The site on this DUF1801 domain-containing protein posed a mixed chemical problem. Tyrosine rings and other greasy side chains lay among arginines and lysines, so a small helical binder had to cover nonpolar surface while accommodating the charges beside it.

Target sequence: MSNAKIQTVPTTANVLEFLAQLENDRQRHDSETLIELMRKISGEPPVMWGPAIIGFGSYHYKYESGREGDMPRIAFSPRKGKLTLYLTDDATKYPDIRERLGKHTISKVCLYINKLADIDLKVLEELVETAYKDVSTNQTN

Starting binder: MEEHIQELQGKLGSLKPLASFNFMQVVVAEEMKGRTLRQIVERAAADMRRRGEPEAERILREFLAEN

Co-folded model of the target and the binder:
């Protein structure tokens, strides 16, 4: 029996059901705010990607090896004590926007926020919109 | 735990963004189940193997060997 290879794909899991399972009211409220922000910017409905990542839009990738699949164009996940945003293939981009954002950290692809109360939502909207419109941000080689 | 997760995300994201995204899929899912860092990374390495991502798998297994 050969080993199966798994591709990243959207799921049929219910976003509202996932949000209802969040035990922290602030985490749920922040997630709802992010959904509205990302829905407005992307024009796409929220979709579960795996058990706990909420994505908006999708793009198809194909590696030079011939492997292919889909990724969300933008996404986020509520995590214990923080929110992780997936906006760009290089989170070091947009330093002028990020310096106005409020408290956050980054590591290559991810932007980490403790809570939206730490963040200027207008600046976050600017960051997400800029990343979404930058076509190179959501493509992989 | 969080510092190591962000370090690994950075290494995988530098390799390719897809590897970082798939790693975080495992992190978020297993973190919700209360698993330890080692358990999370072991599961992520197995996931990378199933996805045919040998370089990403190697990064994660090197972390396990060192920690």
């Amino acid at each position: 029996m050969s080993n199966a290879k798994i591709q990243t794909v959207p799921t049929t899991a219910n976003v509202l059901e996932f949000l209802a399972q969040l035990e922290n009211d602030r985490q749920r409220h922040d997630s709802e705010t992010l959904i509205e922000l990302m829905r407005k910017i992307s024009g796409e409905p929220p979709v579960m990607w795996g058990p706990a990542i909420i994505g908006f839009g999708s793009y198809h990738y194909k590696y030079e090896s011939g492997r292919e699949g889909d990724m969300p164009r933008i996404a986020f996940s509520p995590r214990k004590g923080k929110l992780t945003l997936y906006l760009t293939d290089d989170a070091t981009k947009y330093p002028d926007i990020r310096e106005r954002l409020g408290k956050h950290t980054i590591s290559k692809v991810c932007l980490y926020i403790n809570k939206l109360a730490d963040i200027d939502l207008k600046v976050l909207e600017e960051l997400v919109e800029t990343a979404y419109k930058d076509v190179s941000t959501n493509q992989t080689n | 735990m969080e510092e190591h997760i962000q370090e690994l995300q950075g290494k995988l994201g530098s390799l390719k963004p897809l590897a970082s995204f798939n790693f975080m899929q495992v992190v978020v899912a297993e973190e919700m189940k209360g698993r330890t860092l080692r358990q999370i990374v072991e599961r992520a390495a197995a996931d990378m193997r199933r996805r045919g991502e040998p370089e990403a798998e190697r990064i994660l297994r090197e972390f396990l060997a060192e920690n």

All structures, and all verdicts on whether binding rose, fell or held, came from computation rather than measurement.

The binder's second helix laid L18, F21, M24 and V28 against the target, with its first helix alongside. Each candidate was built from the working design, the best so far, and compared with it.

## Candidate 1: L18M

Introducing L18M decreased the binder's predicted affinity. Methionine met the same target residues as leucine, Y61, Y63 and M71, so the contacts did not explain the loss. A branched, less flexible side chain may have suited this aromatic patch better. Leucine stayed.

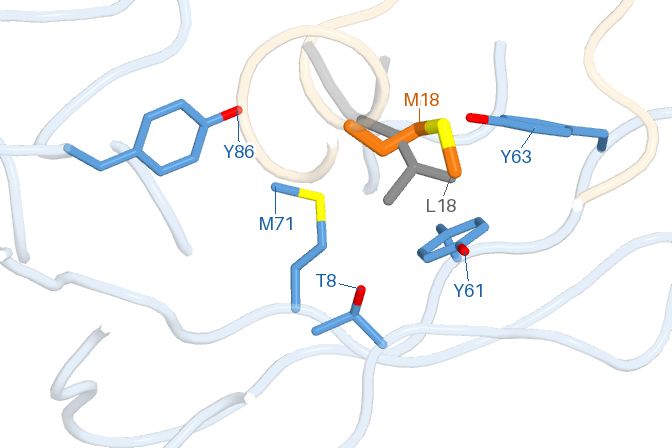
L18M near target T8, Y61, Y63, M71 and Y86, with the old side chain gray, the new one orange and target residues blue. These views use one predicted model apiece and draw its polar contacts as dashes; the text counts only contacts that most of the models share.

## Candidate 2: E2V and R51N

With E2V and R51N, predicted binding moved sharply downward. Valine could not keep glutamate's salt bridge to target R79. Asparagine rested against target I6, giving up arginine's hydrogen bonds to T8 and, through the backbone, R67. Either loss could have mattered, and the pair was discarded.

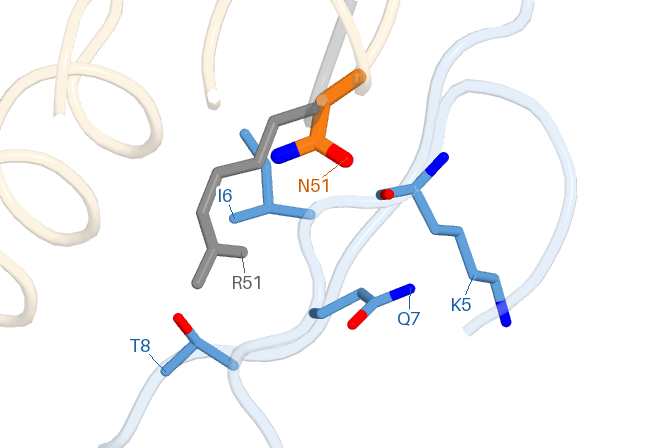
R51N near target K5, I6, Q7 and T8.

## Candidate 3: Q6S and G52D

The predicted consequence of Q6S and G52D was greatly weakened binding. Glutamine had lain against target Y112, which the shorter serine only grazed. In the binder's loop, aspartate lost glycine's backbone hydrogen bond to target R67, so a nearby opposite charge did not guarantee a salt bridge. Neither was kept.

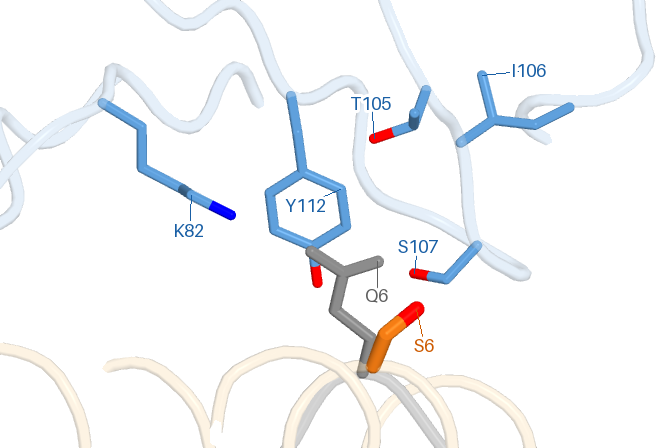
Q6S near target K82, T105, S107 and Y112.

## Candidate 4: S14W and V28Y

One would expect the S14W, V28Y variant to bind more weakly. Tryptophan leaned on target K108, while tyrosine kept valine's partners, reached I53 and hydrogen-bonded to Y86. However, binder M24 lost target Y86 and binder Q25 lost I53, suggesting that the new bulk displaced its neighbours. Both were dropped.

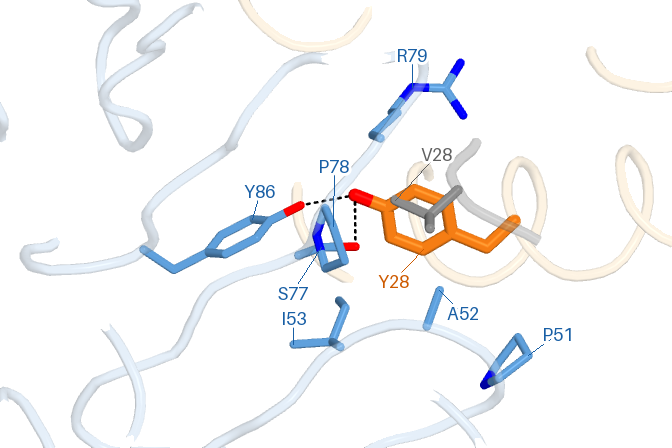
V28Y near target A52, I53, S77, R79 and Y86.

## Candidate 5: S14T and F21V

The S14T, F21V variant showed a large predicted loss in affinity and was rejected. It could not be placed reliably on the target. Binder S14 had scarcely met the target, whereas F21 had nestled among T8, I53, M71 and P72, making the missing ring the likelier cause.

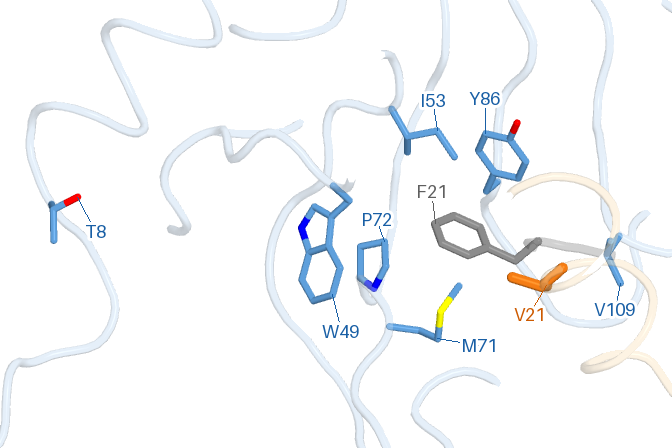
F21V with target T8, I53, M71 and P72.

## Candidate 6: Q9W

Introducing Q9W lowered the predicted affinity. Tryptophan kept the contact with target C110 and added Y86 and Y112, but surrendered glutamine's hydrogen bond to S107. This spot may have preferred a polar group to a broad ring. Glutamine remained.

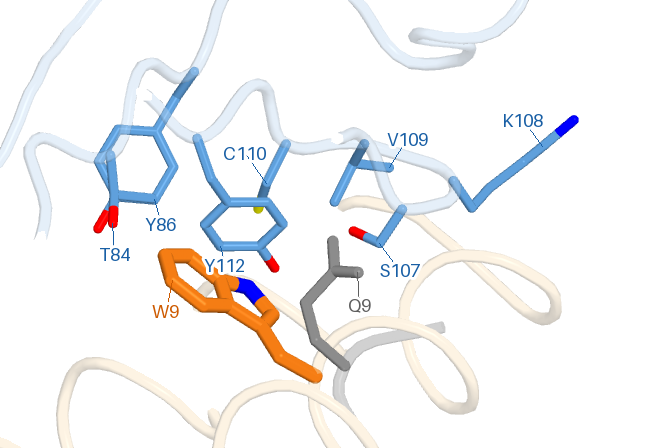
Q9W near target Y86, S107, C110 and Y112.

## Candidate 7: L18V and A19D

For L18V with A19D, the predicted direction was upward. Valine, though smaller than leucine, still touched target Y61, Y63 and M71. Alanine had lacked a steady partner, whereas aspartate formed a salt bridge with target R67. That pairing plausibly helped, though neither replacement was tried alone. Both entered the working design.

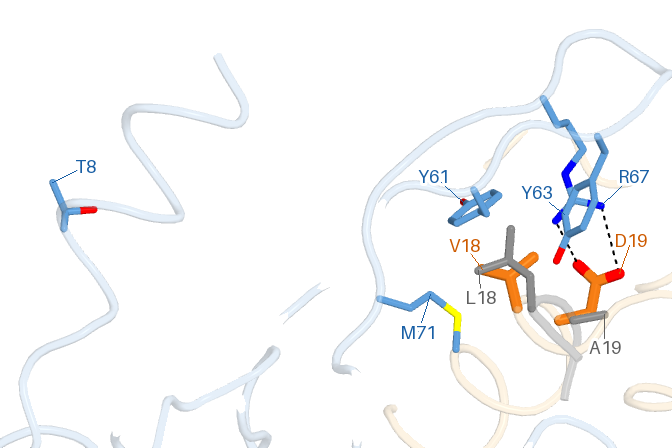
L18V and A19D near target Y61, Y63, R67 and M71.

## Candidate 8: Q25E

Q25E was predicted to leave binding roughly preserved. Glutamine had hydrogen-bonded to the backbone of target W49 and rested on I53; glutamate, lacking the amide donor, only brushed them. A new bond from binder Q9 to the backbone of target K108 may have compensated. The working design stood.

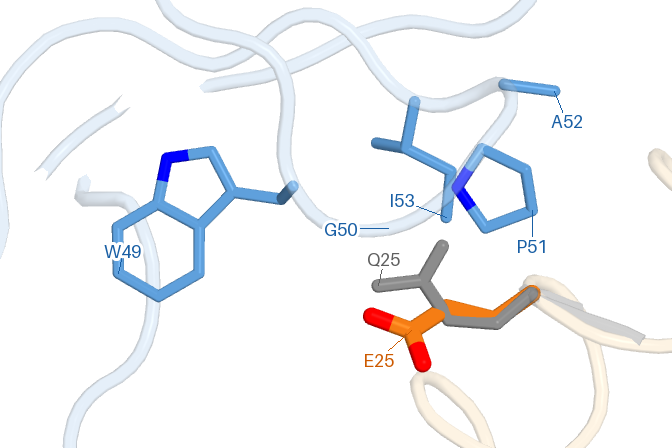
Q25E near target W49, G50, P51 and I53.

## Candidate 9: K16Y and Q25Y

Weaker binding was expected of the K16Y, Q25Y variant. Binder Y16 kept lysine's contact with target Y63, added R67 and hydrogen-bonded to S65. Binder Y25 lay against target T8, G50 and P51, abandoning I53 and the W49 backbone bond. The added contacts apparently did not repay the costs, and neither tyrosine was retained.

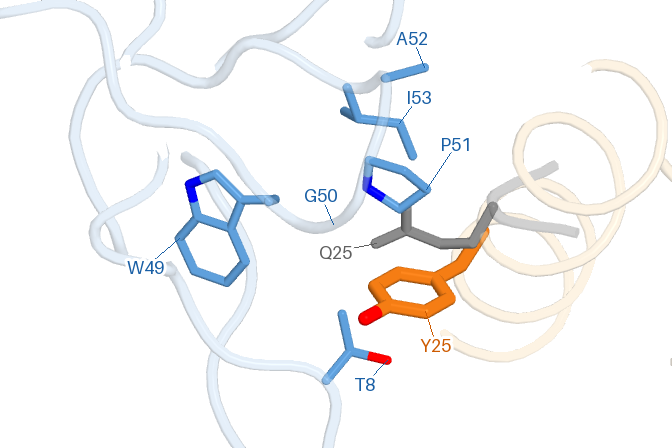
Q25Y near target T8, W49, G50, P51 and I53.

## Candidate 10: Q9F, G10I and Q25M

The Q9F, G10I, Q25M variant registered a loss in computed affinity. Phenylalanine exchanged target S107 for V109 while keeping C110, and isoleucine, like glycine, hardly reached the target. Methionine kept target I53 but could not hydrogen-bond to W49. Greasier side chains seemed a poor trade for the glutamines, and all were set aside.

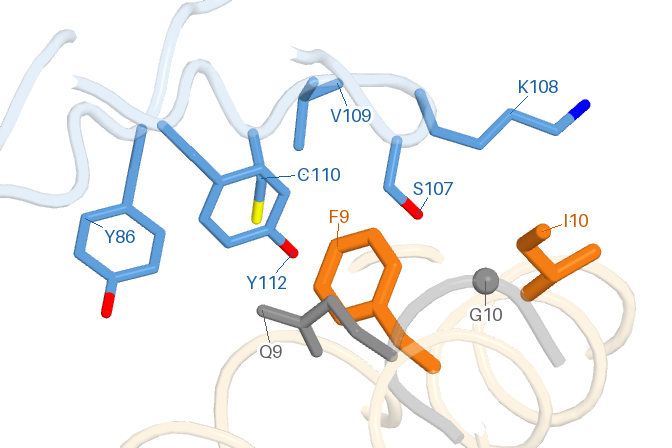
Q9F and G10I near target S107, K108, V109 and C110.

## Candidate 11: F21M

Introducing F21M greatly decreased the predicted affinity. Methionine retained target I53, M71 and P72 and even added T8 and Y86. Because this replacement came alone, it suggested that a flexible chain could not fill the space as a rigid, flat ring did. Phenylalanine stayed.

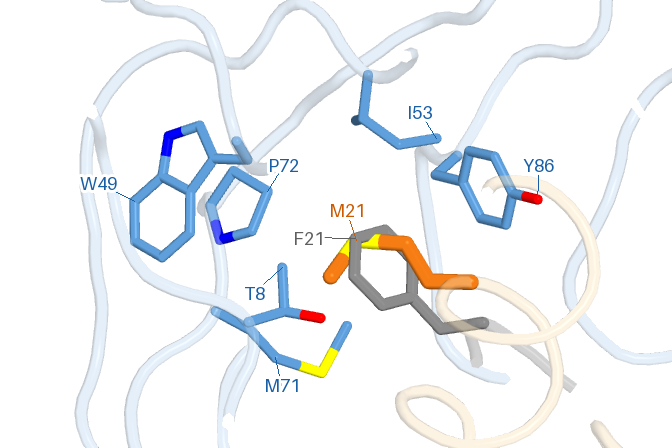
F21M near target T8, I53, M71, P72 and Y86.

## Candidate 12: Q6A and M24L

Predicted binding went down with Q6A and M24L. Alanine still touched target Y112 but lost glutamine's hydrogen bond to T105. Leucine met target I53 and T84 instead of methionine's R79 and Y86, and binder D19 lost its salt bridge. The blame could not be divided, and neither was adopted.

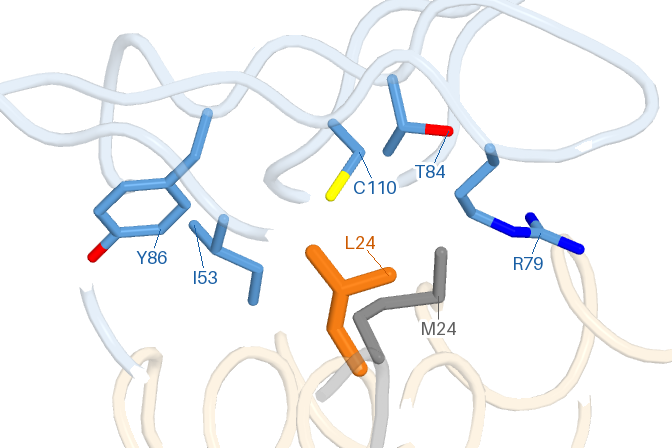
M24L near target I53, R79, T84 and Y86.

## Candidate 13: M24W, A29Y and E31W

The computed consequence of M24W, A29Y and E31W was much weaker binding, with no trustworthy model of the complex. The original residues had touched target Y86, P51 and R79, and E31 had supplied a salt bridge to R79. Crowding or the lost charge could have been responsible. The candidate was discarded.

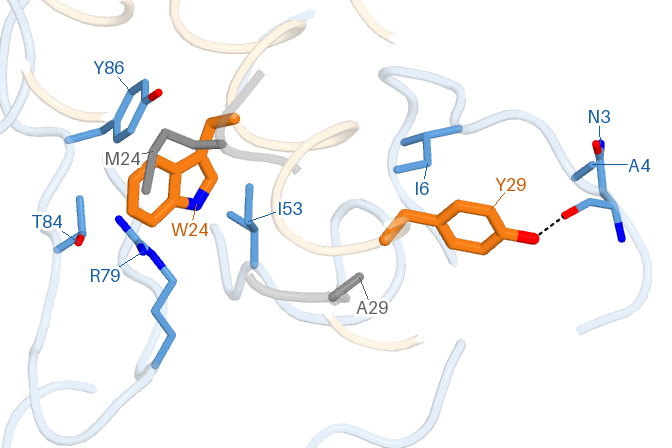
M24W and A29Y with target I53, R79, T84 and Y86.

## Candidate 14: G13A and K16M

One would expect G13A with K16M to bind less tightly. Alanine pressed against target K108 and V109, which glycine had only skimmed, and methionine kept lysine's contact with Y63. Binder P17 meanwhile lost target D89 and V109, hinting that the extra methyl nudged this region away. Neither was kept.

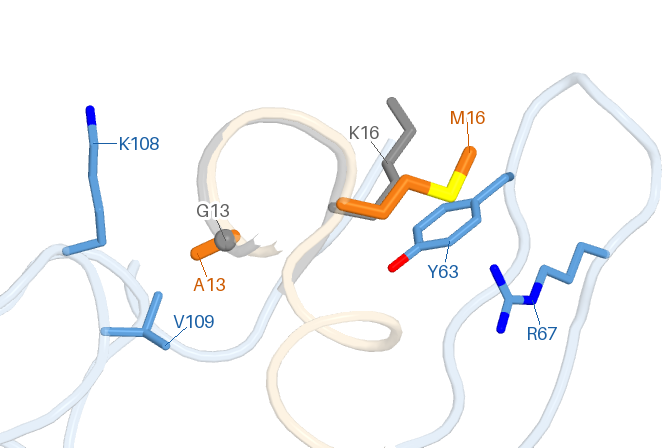
K16M and G13A near target Y63, R67, K108 and V109.

## Candidate 15: E2D, Q6Y and G10W

The E2D, Q6Y, G10W variant showed essentially no change in predicted affinity. Aspartate kept the salt bridge to target R79 and added one to K82. Tyrosine lay against target T105 and Y112 without glutamine's hydrogen bond, while tryptophan spread over T92 and I106 through K108, bonding to the I106 backbone. Binder Q9 lost target S107 and C110, perhaps offsetting these gains. The working design was unchanged.

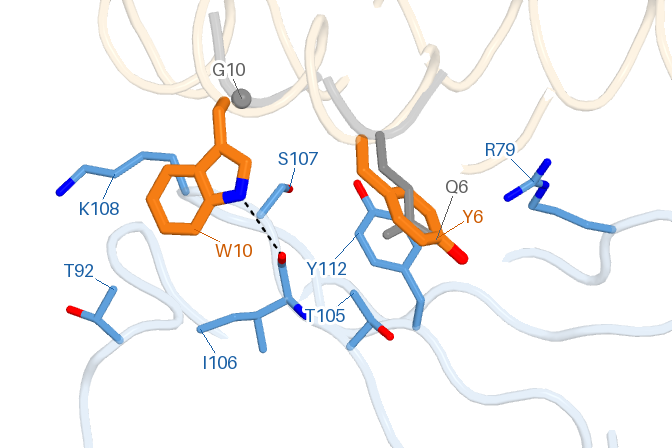
Q6Y and G10W near target T92, T105, I106, S107 and Y112.

## Candidate 16: V18S, F21Y and E31K

Introducing V18S, F21Y and E31K cut the predicted affinity severely and left the binder's placement uncertain. The replacements put hydroxyls where nonpolar groups had flanked target M71, and a positive charge where glutamate had paired with target R79. Any could have hurt, and all were rejected.

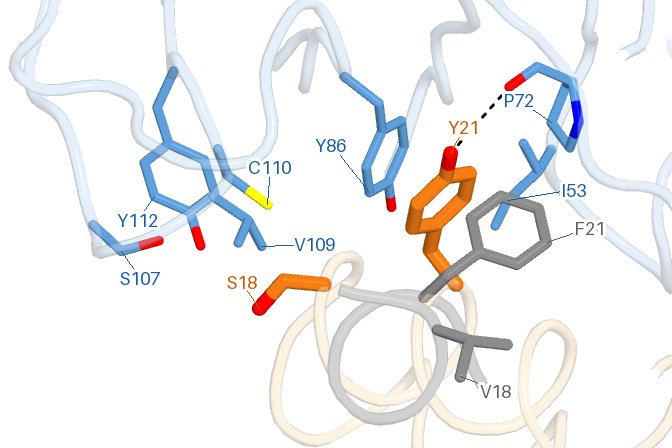
F21Y and V18S with target I53, P72, Y86 and V109.

## Candidate 17: F21N and E53D

With F21N and E53D, the predicted direction was steeply downward. The binder shifted, and asparagine merely grazed target K108, having left phenylalanine's place by I53, M71 and P72. The shorter aspartate lost glutamate's salt bridge to target R67. The result fitted a need for the ring without isolating it, and both were dropped.

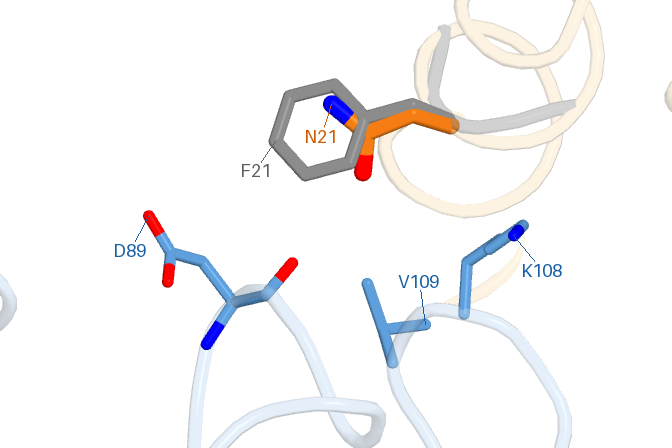
F21N near target D89, K108 and V109, with the old binder laid onto the new pose.

## Candidate 18: M24F

The predicted consequence of M24F was strengthened binding. Phenylalanine kept methionine's contacts with target R79 and Y86 and extended to I53, S77 and T84, probably filling the space more fully. Binder Q9 gained hydrogen bonds to target Y86 and Y112, although binder Q6 lost its bond to T105 and D19 its salt bridge. M24F joined the working design.

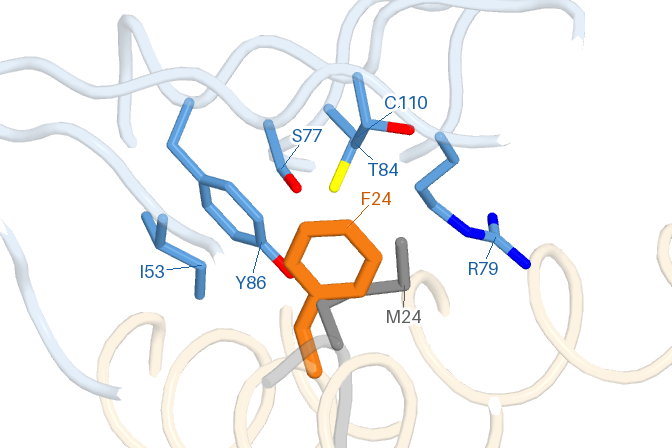
M24F near target I53, S77, R79, T84 and Y86.

## Candidate 19: Q9S, S14D and F24M

One would expect the Q9S, S14D, F24M variant to bind more tightly. Serine kept glutamine's hydrogen bond to target Y112 but not Y86, and the restored methionine drew back to R79 and Y86. Aspartate, like the serine it replaced, only skirted target K108, though its charge may have helped from a distance. Binder Q6 regained its bond to target T105, and D19 its bridge to R67. No single replacement could be credited, and all were carried forward.

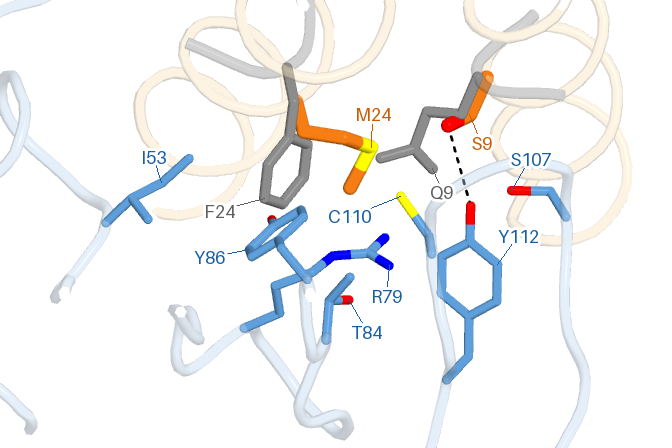
F24M and Q9S near target R79, Y86, C110 and Y112.

## The resulting design

Candidate 19 was the best overall, differing from the start by Q9S, S14D, L18V and A19D. It was predicted to bind far better than the starting binder, with a confidently modelled interface.

Final binder: MEEHIQELSGKLGDLKPVDSFNFMQVVVAEEMKGRTLRQIVERAAADMRRRGEPEAERILREFLAEN

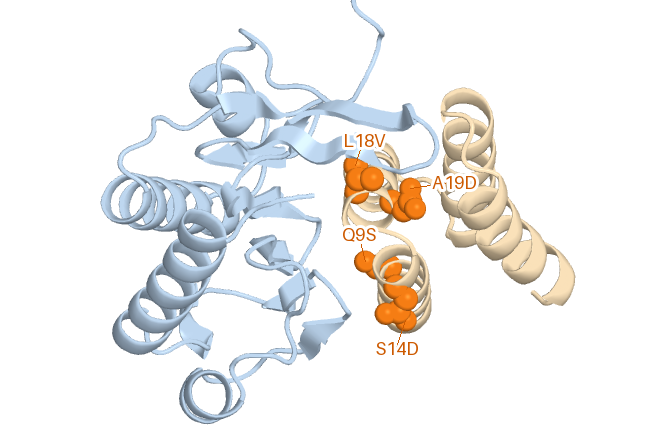
The final complex, with the target pale blue, the binder pale orange and side chains differing from the start as orange spheres.

## What the target wanted

The predictions favored a nonpolar core on the binder's second helix. Above all, that meant phenylalanine at 21 against target I53, M71 and P72, since every candidate replacing it fared far worse. Binder position 18 suited valine or leucine beside target Y61 and Y63, position 24 took methionine or phenylalanine beside R79 and Y86, and valine served at 28.

Around this core, the favored designs placed acidic binder residues at 2 and 31 for target R79, and at 19 and 53 for R67. They kept hydrogen-bonding side chains at binder positions 6, 9, 25 and 51, and glycine at 52. The predictions argued against aromatic rings at binder position 9, crowding the second helix with several large residues, and stripping the acids facing R79. A longer list of contacts did not reliably mean better predicted binding.